The binder, a nanobody, covers a mostly helical surface of a bacterial PIN domain-containing protein, where hydrophobic side chains lie among polar and charged ones and short loops adjoin the helices. All structures and binding effects described here are computed, and none has been measured.

Target sequence: MKILVDTNVILDVLCNRPEFVEASSKVWKYCEVDQIEGYISALSVPNIVYILRKELTPQKTEQLIQQITMIFKVVDLKSTDLKAAAEMFSSDYEDALQMCQASRIKADYIVTRNIRDFKDSKVPALKPSELLERI

Starting nanobody: DVQLVESGGGLVQPGGSLRLSCAASGDNFIVLNMGWYRQAPGKQRELVATISILKVIKYADSVKGRFTISRDNAKNTVYLQMNSLRPEDTAVYYCNAKVLISSVGSEDYWGQGTLVTVSS

Structure prediction before any mutation:
Amino acid sequence: MKILVDTNVILDVLCNRPEFVEASSKVWKYCEVDQIEGYISALSVPNIVYILRKELTPQKTEQLIQQITMIFKVVDLKSTDLKAAAEMFSSDYEDALQMCQASRIKADYIVTRNIRDFKDSKVPALKPSELLERI
Amino acid sequence: DVQLVESGGGLVQPGGSLRLSCAASGDNFIVLNMGWYRQAPGKQRELVATISILKVIKYADSVKGRFTISRDNAKNTVYLQMNSLRPEDTAVYYCNAKVLISSVGSEDYWGQGTLVTVSS
Repeated sequence: MKILVDTNVILDVLCNRPEFVEASSKVWKYCEVDQIEGYISALSVPNIVYILRKELTPQKTEQLIQQITMIFKVVDLKSTDLKAAAEMFSSDYEDALQMCQASRIKADYIVTRNIRDFKDSKVPALKPSELLERI
Repeated sequence: DVQLVESGGGLVQPGGSLRLSCAASGDNFIVLNMGWYRQAPGKQRELVATISILKVIKYADSVKGRFTISRDNAKNTVYLQMNSLRPEDTAVYYCNAKVLISSVGSEDYWGQGTLVTVSS
């Protein structure tokens, strides 16, 4: 099973967000142990760094990013993704980019808690809890 | 390997204060989440408070306004300031940490517990 993991799922684990962390942490764990082939967008990495740097030193931030990029495979950002995303009518360009990347890598699912934001995706979007039902 | 070392428990009168601390030690690890749970005799272990690496905090309703959790990311240490203590706060308090270890992945660790007794 190949999934693209939305940035907010990663952040829910890092923030220990009460409503979401249980399911998101299980998805994270399945990716850690290679039971699910988990991907994140290359754009997600600098967005996560920006948030981490508000609370962590550069050294701690780099340590955490090294672990995240070991657990999740990083999808390169290609000019074709940027152009295709710009032709979509999305309220969030980053979500559009993730949809294009998920399609290009032929992911089985996009995993996000905001499935309405991915309604136009060729790759089906699932909440973390919904993904866990399909394992 | 990661170890959690708790301190600060003891006997205190109602209305009193205690400060618990818990330090995580080891090599090549990052603490994603730290927290305090408690277990009174004959009851199940319950959440008291948690604090994430990004300092997002959750409290149990029963301790809001009386307890304050904080963490020092540089020291991998979590603190619980317990004010206005009540007899019903009497329990063994356990430190918990969700830790990301290089080449291993994420693991949950628990301390051995520290007893807090609130009694006259």

Residues are numbered sequentially along each chain, without an antibody numbering scheme. At the start, the binder's CDR1 meets target N16, Q63 and L64. CDR2 lies over target C15, P18, I51, L52, E55 and L56, while CDR3 reaches S25, K29, E32 and Q67. Each mutant is made from the best design so far and compared with it, and every replacement is in the binder.

For K58N, the computed result is tighter binding to the target. This CDR2 position rests against target P18 as either lysine or asparagine, so the contacts do not explain the gain. A shorter, neutral side chain may simply sit more easily beside the proline. K58N is carried forward.

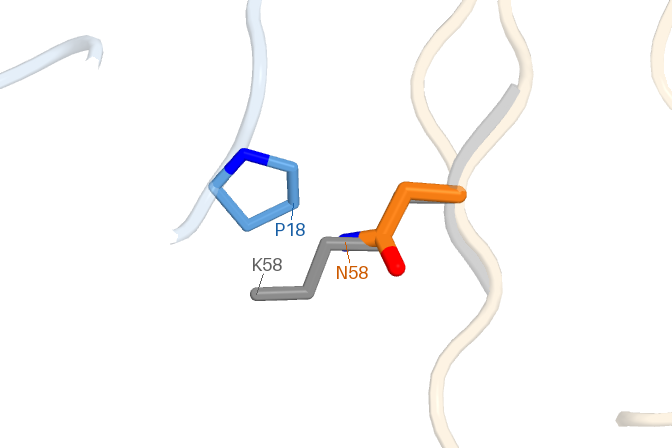
K58N beside target P18, with the old side chain in gray, the new one in orange and target residues in blue. In every panel, a dashed line is a polar contact in that particular model; the text goes by what most predictions agree on, which may be fewer bonds.

Mutant L100Y, modelled against the target, shows a large loss in affinity. Leucine at this CDR3 position packs against target Q67 and I71, and tyrosine keeps both partners. The contacts give no clear cause, though a rigid ring with a polar tip may fit this helix face less well. L100 stays.

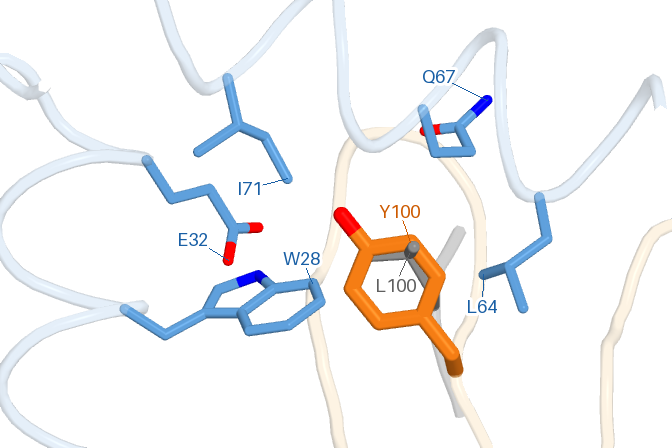
L100Y with target W28, E32, L64, Q67 and I71.

With I30V/L32E/S52D/K55L, the nanobody is predicted to be a far poorer binder than the best design so far. The model cannot place it reliably, so its new contacts are unknown. Previously, CDR1 I30 lay against target Q63 and L64, and L32 grazed L14 and L64. In CDR2, S52 hydrogen-bonded to the backbone of target L14 and C15, and K55 touched E55. Acidic groups beside leucines and backbone could be costly to bury, but no replacement can be singled out. All are dropped.

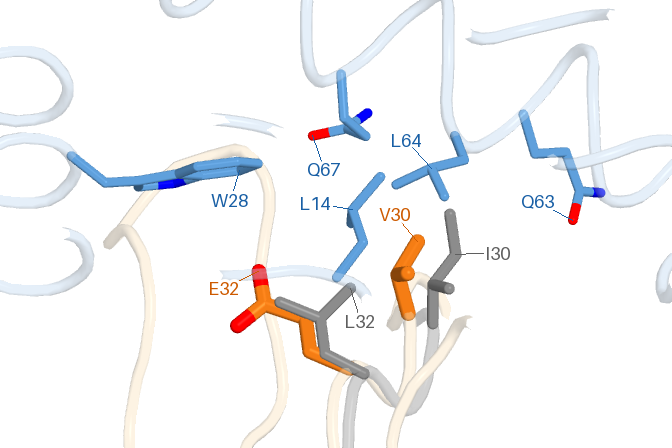
I30V and L32E, laid onto the earlier design's pose, with target L14, W28, Q63, L64 and Q67.

The calculation for I53L/L54F gives much weaker binding. In CDR2, L53 keeps isoleucine's contact with target L56 but loses L14, while F54 meets the same hydrophobic cluster as leucine did: L14, C15, I51 and L52. Nearby, binder S52 loses its bond to the L14 backbone and V56 leaves C15. The new shapes may disturb how the loop sits, even though both remain hydrophobic. The pair is not kept.

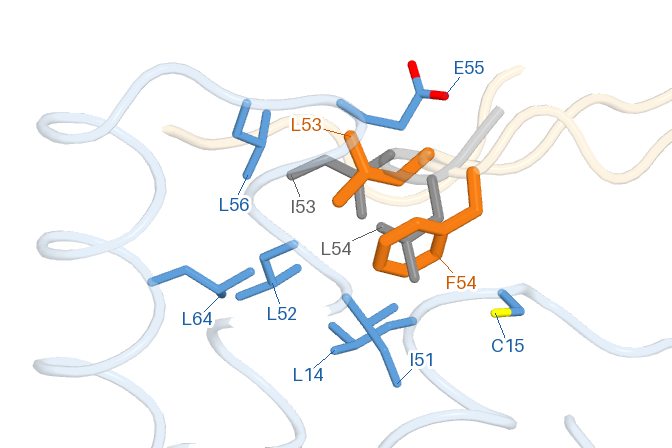
L54F and I53L with target L14, C15, I51, L52, E55, L56 and L64.

Mutant L54S/K98Y shows a large predicted drop in affinity. Serine at 54 retains only target C15 from the hydrophobic cluster, and neighbouring I53 comes away from L14 and L56. In CDR3, K98 had a hydrogen bond to target S25, whereas tyrosine only brushes V13. Stripping the hydrophobic packing from CDR2 is a plausible cause, although this mutant alone cannot separate the replacements. It is set aside.

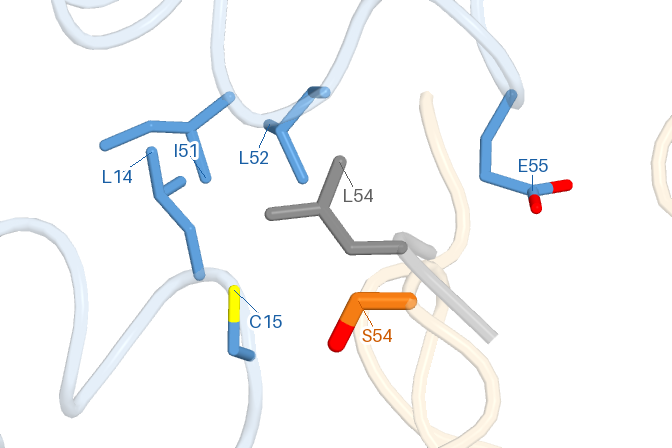
L54S with target L14, C15, I51, L52 and E55.

T50H/S106G is expected to bind less well than the best design so far. Histidine in CDR2 turns a faint contact with target N16 into a hydrogen bond. In CDR3, however, S106 had bonded through its backbone to target K29 and E32 and through its side chain to E32, and glycine holds no steady contact. New backbone bonds from binder S102 and G105 apparently do not compensate. Neither replacement is kept.

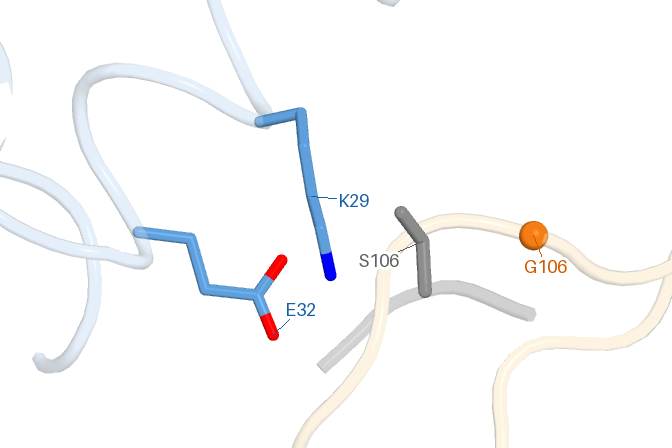
S106G with target K29 and E32.

For T50S/S52R, computed binding is much weaker. No trustworthy pose emerges. T50 had only skimmed target N16, but S52 sat against C15 and bonded to the backbone of L14 and C15. Arginine probably cannot fit where a small hydroxyl approaches the main chain so closely, though its effect is not isolated. The pair is discarded.

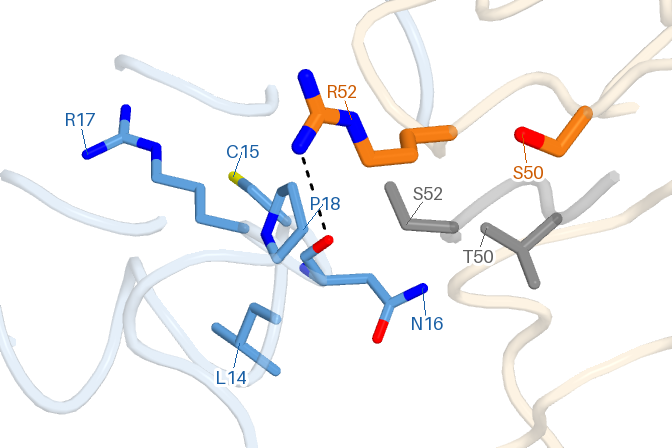
S52R and T50S with target L14, C15, N16, R17 and P18.

Mutant I101D shows a steep fall in modelled affinity. Both residues make only glancing contact with target Q67, so the local contacts do not account for it. Changes appear outside CDR3, where binder S52 loses its bond to target L14 and I53 leaves L14 and L56. The charge may alter the loop's shape and, through it, how the whole binder sits. I101 stays.

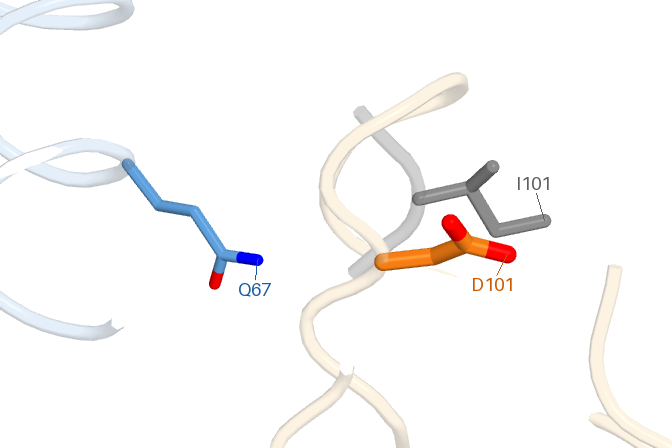
I101D beside target Q67.

F29I/K98Y is predicted to make a better binder than the best design so far. In CDR1, F29 had no lasting target contact, and isoleucine just reaches Q63. Y98 gives up lysine's hydrogen bond to target S25 for a light touch. These contacts explain little, and the credit cannot be divided. Since K98Y is tolerated here, L54S becomes the likelier cause of the loss in L54S/K98Y. Both F29I and K98Y are carried forward.

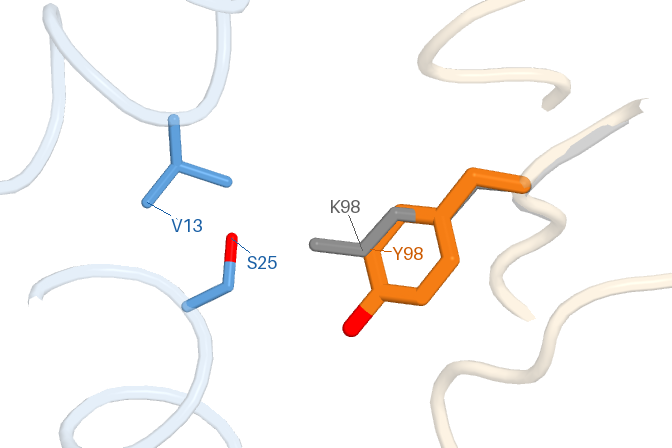
K98Y with target V13 and S25.

The computation for S102G/S103G/S106T/D108N gives tighter binding. All the replacements are in CDR3. T106 preserves serine's hydrogen bonds to target K29 and E32 and adds packing against E32, as its extra methyl group would allow. The glycines only graze target Q67, and position 108 has no steady contact before or after. The threonine is the most visible change, but loop flexibility or the removed charge could also matter. The whole set is carried forward.

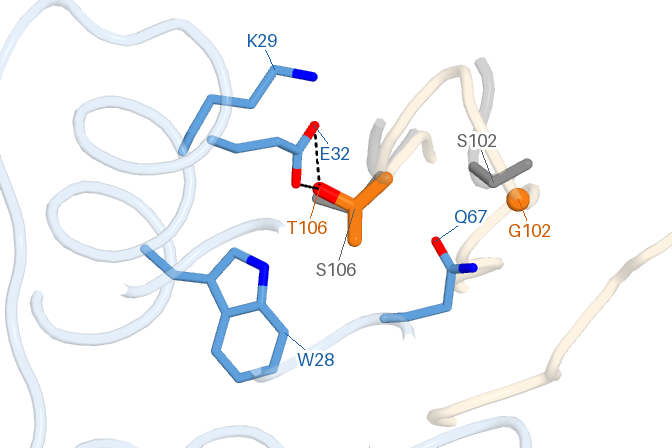
S106T and S102G with target W28, K29, E32 and Q67.

Mutant N28Q/N58L/G102E/V104R shows a predicted loss in affinity. Lengthening CDR1 N28 to glutamine removes its hydrogen bond to target Q63, and binder T50 loses a bond it had formed with N16. L58 still rests on target P18, E102 packs against Q67, and position 104 trades a faint contact with E32 for one with K29. The lost hydrogen bonds may outweigh the added packing, but the effects are entangled. None is kept.

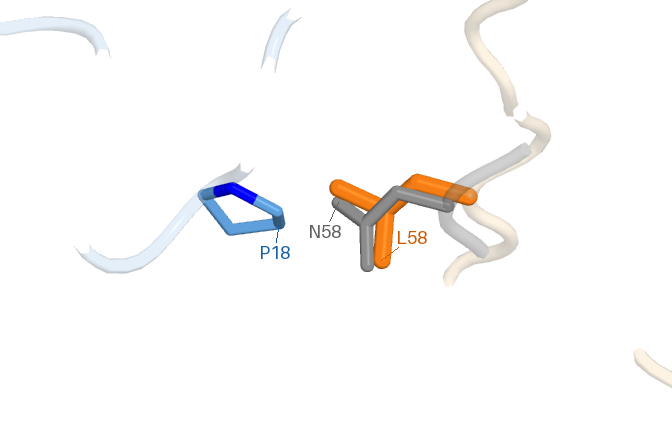
N58L beside target P18.

With K55N, the binder is expected to be about on par with the best design so far. Lysine in CDR2 forms a salt bridge with target E55, and asparagine substitutes a hydrogen bond while still packing there. A neutral polar partner thus seems to serve as well as a charged one. With no clear gain, K55 stays.

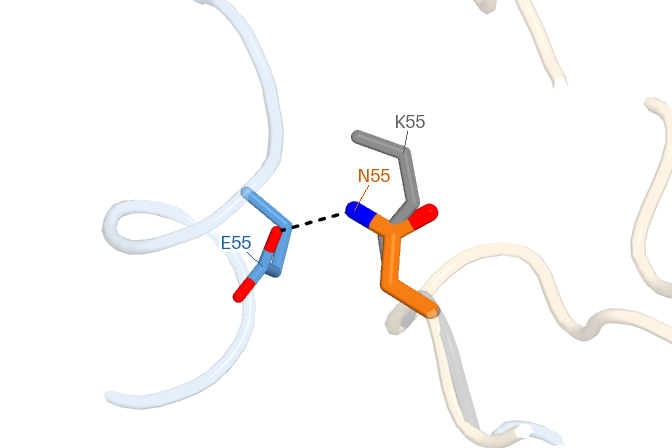
K55N beside target E55.

For G102K/T106R, computed binding is far weaker. K102 touches target Q67 as lightly as glycine did. R106 reaches target S25 and keeps a backbone bond to E32, but loses the bond to K29 and threonine's side-chain contacts with E32. Binder S52 also loses its bonds to the L14 and C15 backbone. A long side chain may pull CDR3 out of its seat, though either replacement could contribute. The mutant is dropped.

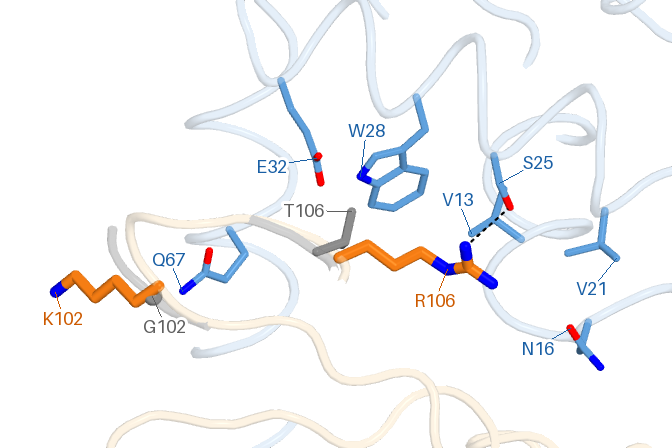
T106R and G102K with target V13, N16, V21, S25, W28, E32 and Q67.

Mutant L54D/I101M, modelled on the target, loses affinity. Aspartate keeps target C15 and finds a salt bridge with R17, but gives up L14, I51, L52 and E55. Binder N33 and T50 also lose their bonds to N16, while M101, like isoleucine, hardly meets Q67. The salt bridge probably does not repay the lost hydrophobic packing, although the methionine's share is unknown. Neither is retained.

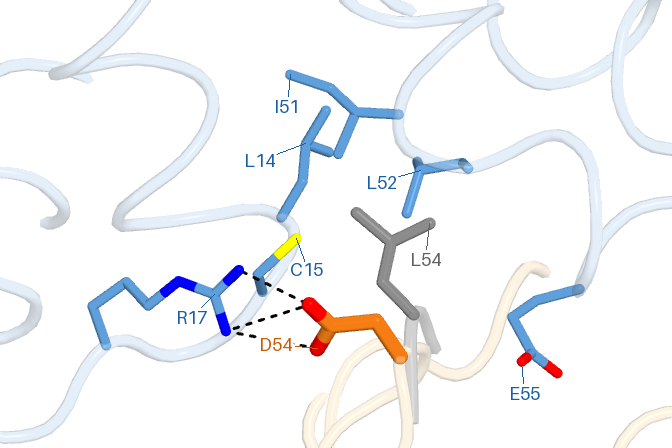
L54D with target L14, C15, R17, I51, L52 and E55.

N33E is predicted to make a much poorer binder than the best design so far. Glutamate in CDR1 still packs against target N16 and hydrogen-bonds to it, as asparagine did. Around it, binder T50 loses N16, S52 loses its bond to L14, and I53 leaves L56. The longer, charged side chain appears to keep its own partner while displacing CDR2. N33 stays.

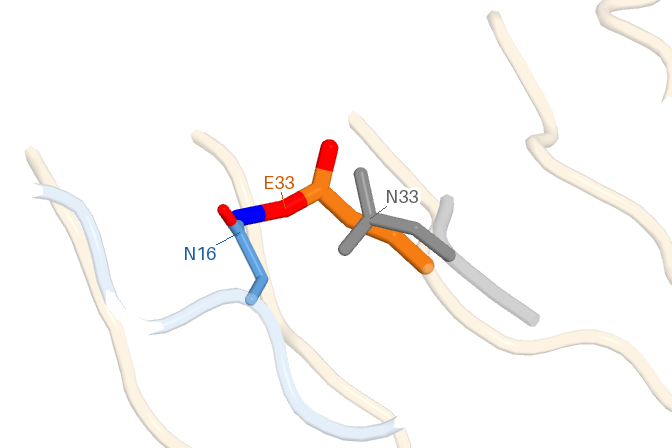
N33E beside target N16.

The calculation for I29P/N33E gives much weaker binding. Proline exchanges a light touch on target Q63 for a backbone hydrogen bond to K60, and E33 keeps its contacts with N16. Binder T50 and S52 lose the same bonds as with N33E alone, and L54 leaves target L14. The glutamate is probably enough to explain the loss, and proline does not rescue it. Both are dropped.

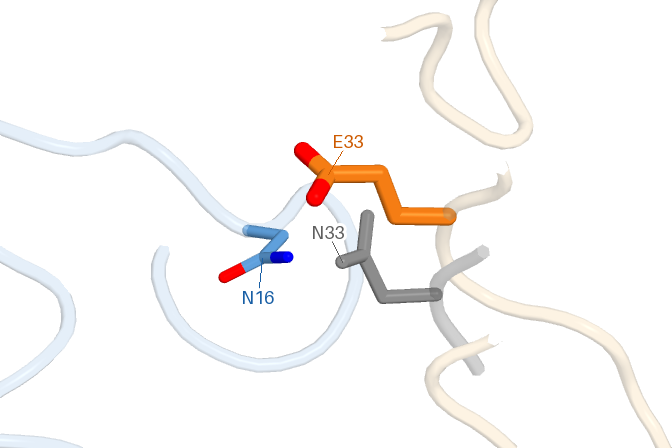
N33E, in mutant I29P/N33E, beside target N16.

Mutant I30V/L32G/S52A/T106I shows a large loss in predicted affinity. The binder shifts on the target: V30 moves from Q63 and L64 to L56 and K60, and G32 only skims L14. A52 still touches target C15 but has no hydroxyl for the backbone bonds, and I106 packs on W28 instead of bonding to K29 and E32. Binder N33 leaves N16 too. Removing hydroxyls from both CDR2 and CDR3 may let the binder slide, though no single cause is isolated. The set is not kept.

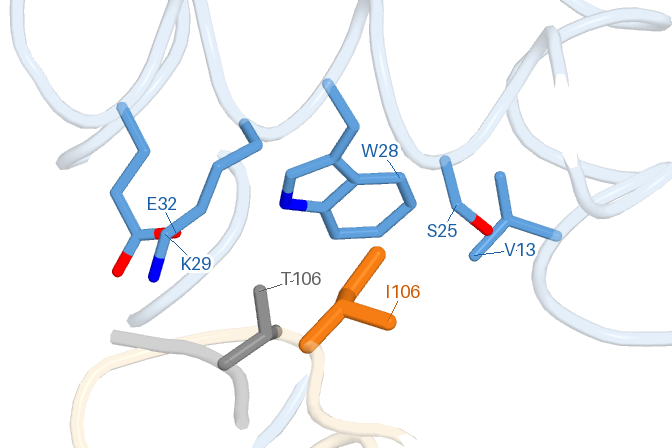
T106I with target V13, S25, W28, K29 and E32.

With L32I/T50Q, predicted binding is roughly level with the best design so far. I32 packs against target L14, which leucine only grazed, and Q50 bonds to N16 as threonine did. Binder N33 loses its own bond to N16, so small gains and losses may cancel. The best design so far is unchanged.

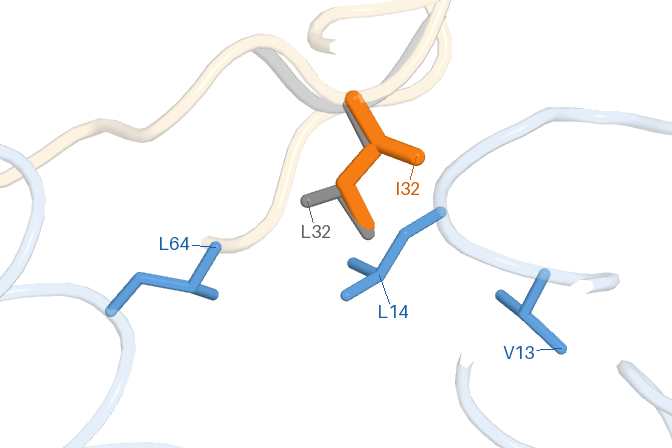
L32I with target V13, L14 and L64.

The overall best design carries F29I/K58N/K98Y/S102G/S103G/S106T/D108N. It is predicted to bind far better than the starting nanobody, and its interface is modelled with confidence.

Final nanobody: DVQLVESGGGLVQPGGSLRLSCAASGDNIIVLNMGWYRQAPGKQRELVATISILKVINYADSVKGRFTISRDNAKNTVYLQMNSLRPEDTAVYYCNAYVLIGGVGTENYWGQGTLVTVSS

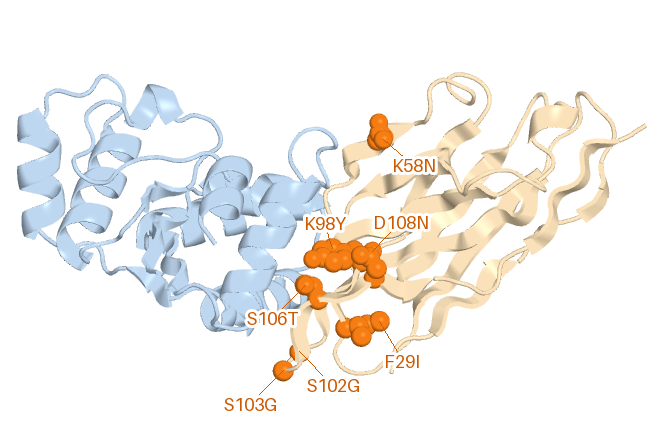
The final complex, with the target in pale blue, the binder in pale orange and side chains that differ from the start as orange spheres.

On this target, the predictions favor a closely fitted CDR2. Binder L54 covers the hydrophobic cluster of L14, C15, I51 and L52, flanked by I53 on L56 and V56 on C15, while the small hydroxyl of S52 bonds to the L14 and C15 backbone. Target N16 is best met by neutral polar side chains, with asparagine at binder 33 and threonine or possibly glutamine at 50. Lysine or asparagine at 55 suits target E55, and asparagine is preferred to lysine at 58, beside P18.

Elsewhere, the favored design sets binder N28 and I30 against target Q63 and L64, and L100 against Q67. A small hydroxyl side chain at 106 holds CDR3 against K29 and E32, supported by a salt bridge from binder E107 to K29. The predictions argue most directly against glutamate at 33, tyrosine at 100 and aspartate at 101. With less certainty, because the replacements came in groups, they also disfavor polar or aromatic residues at 54 and the loss of the hydroxyl at 52 or 106.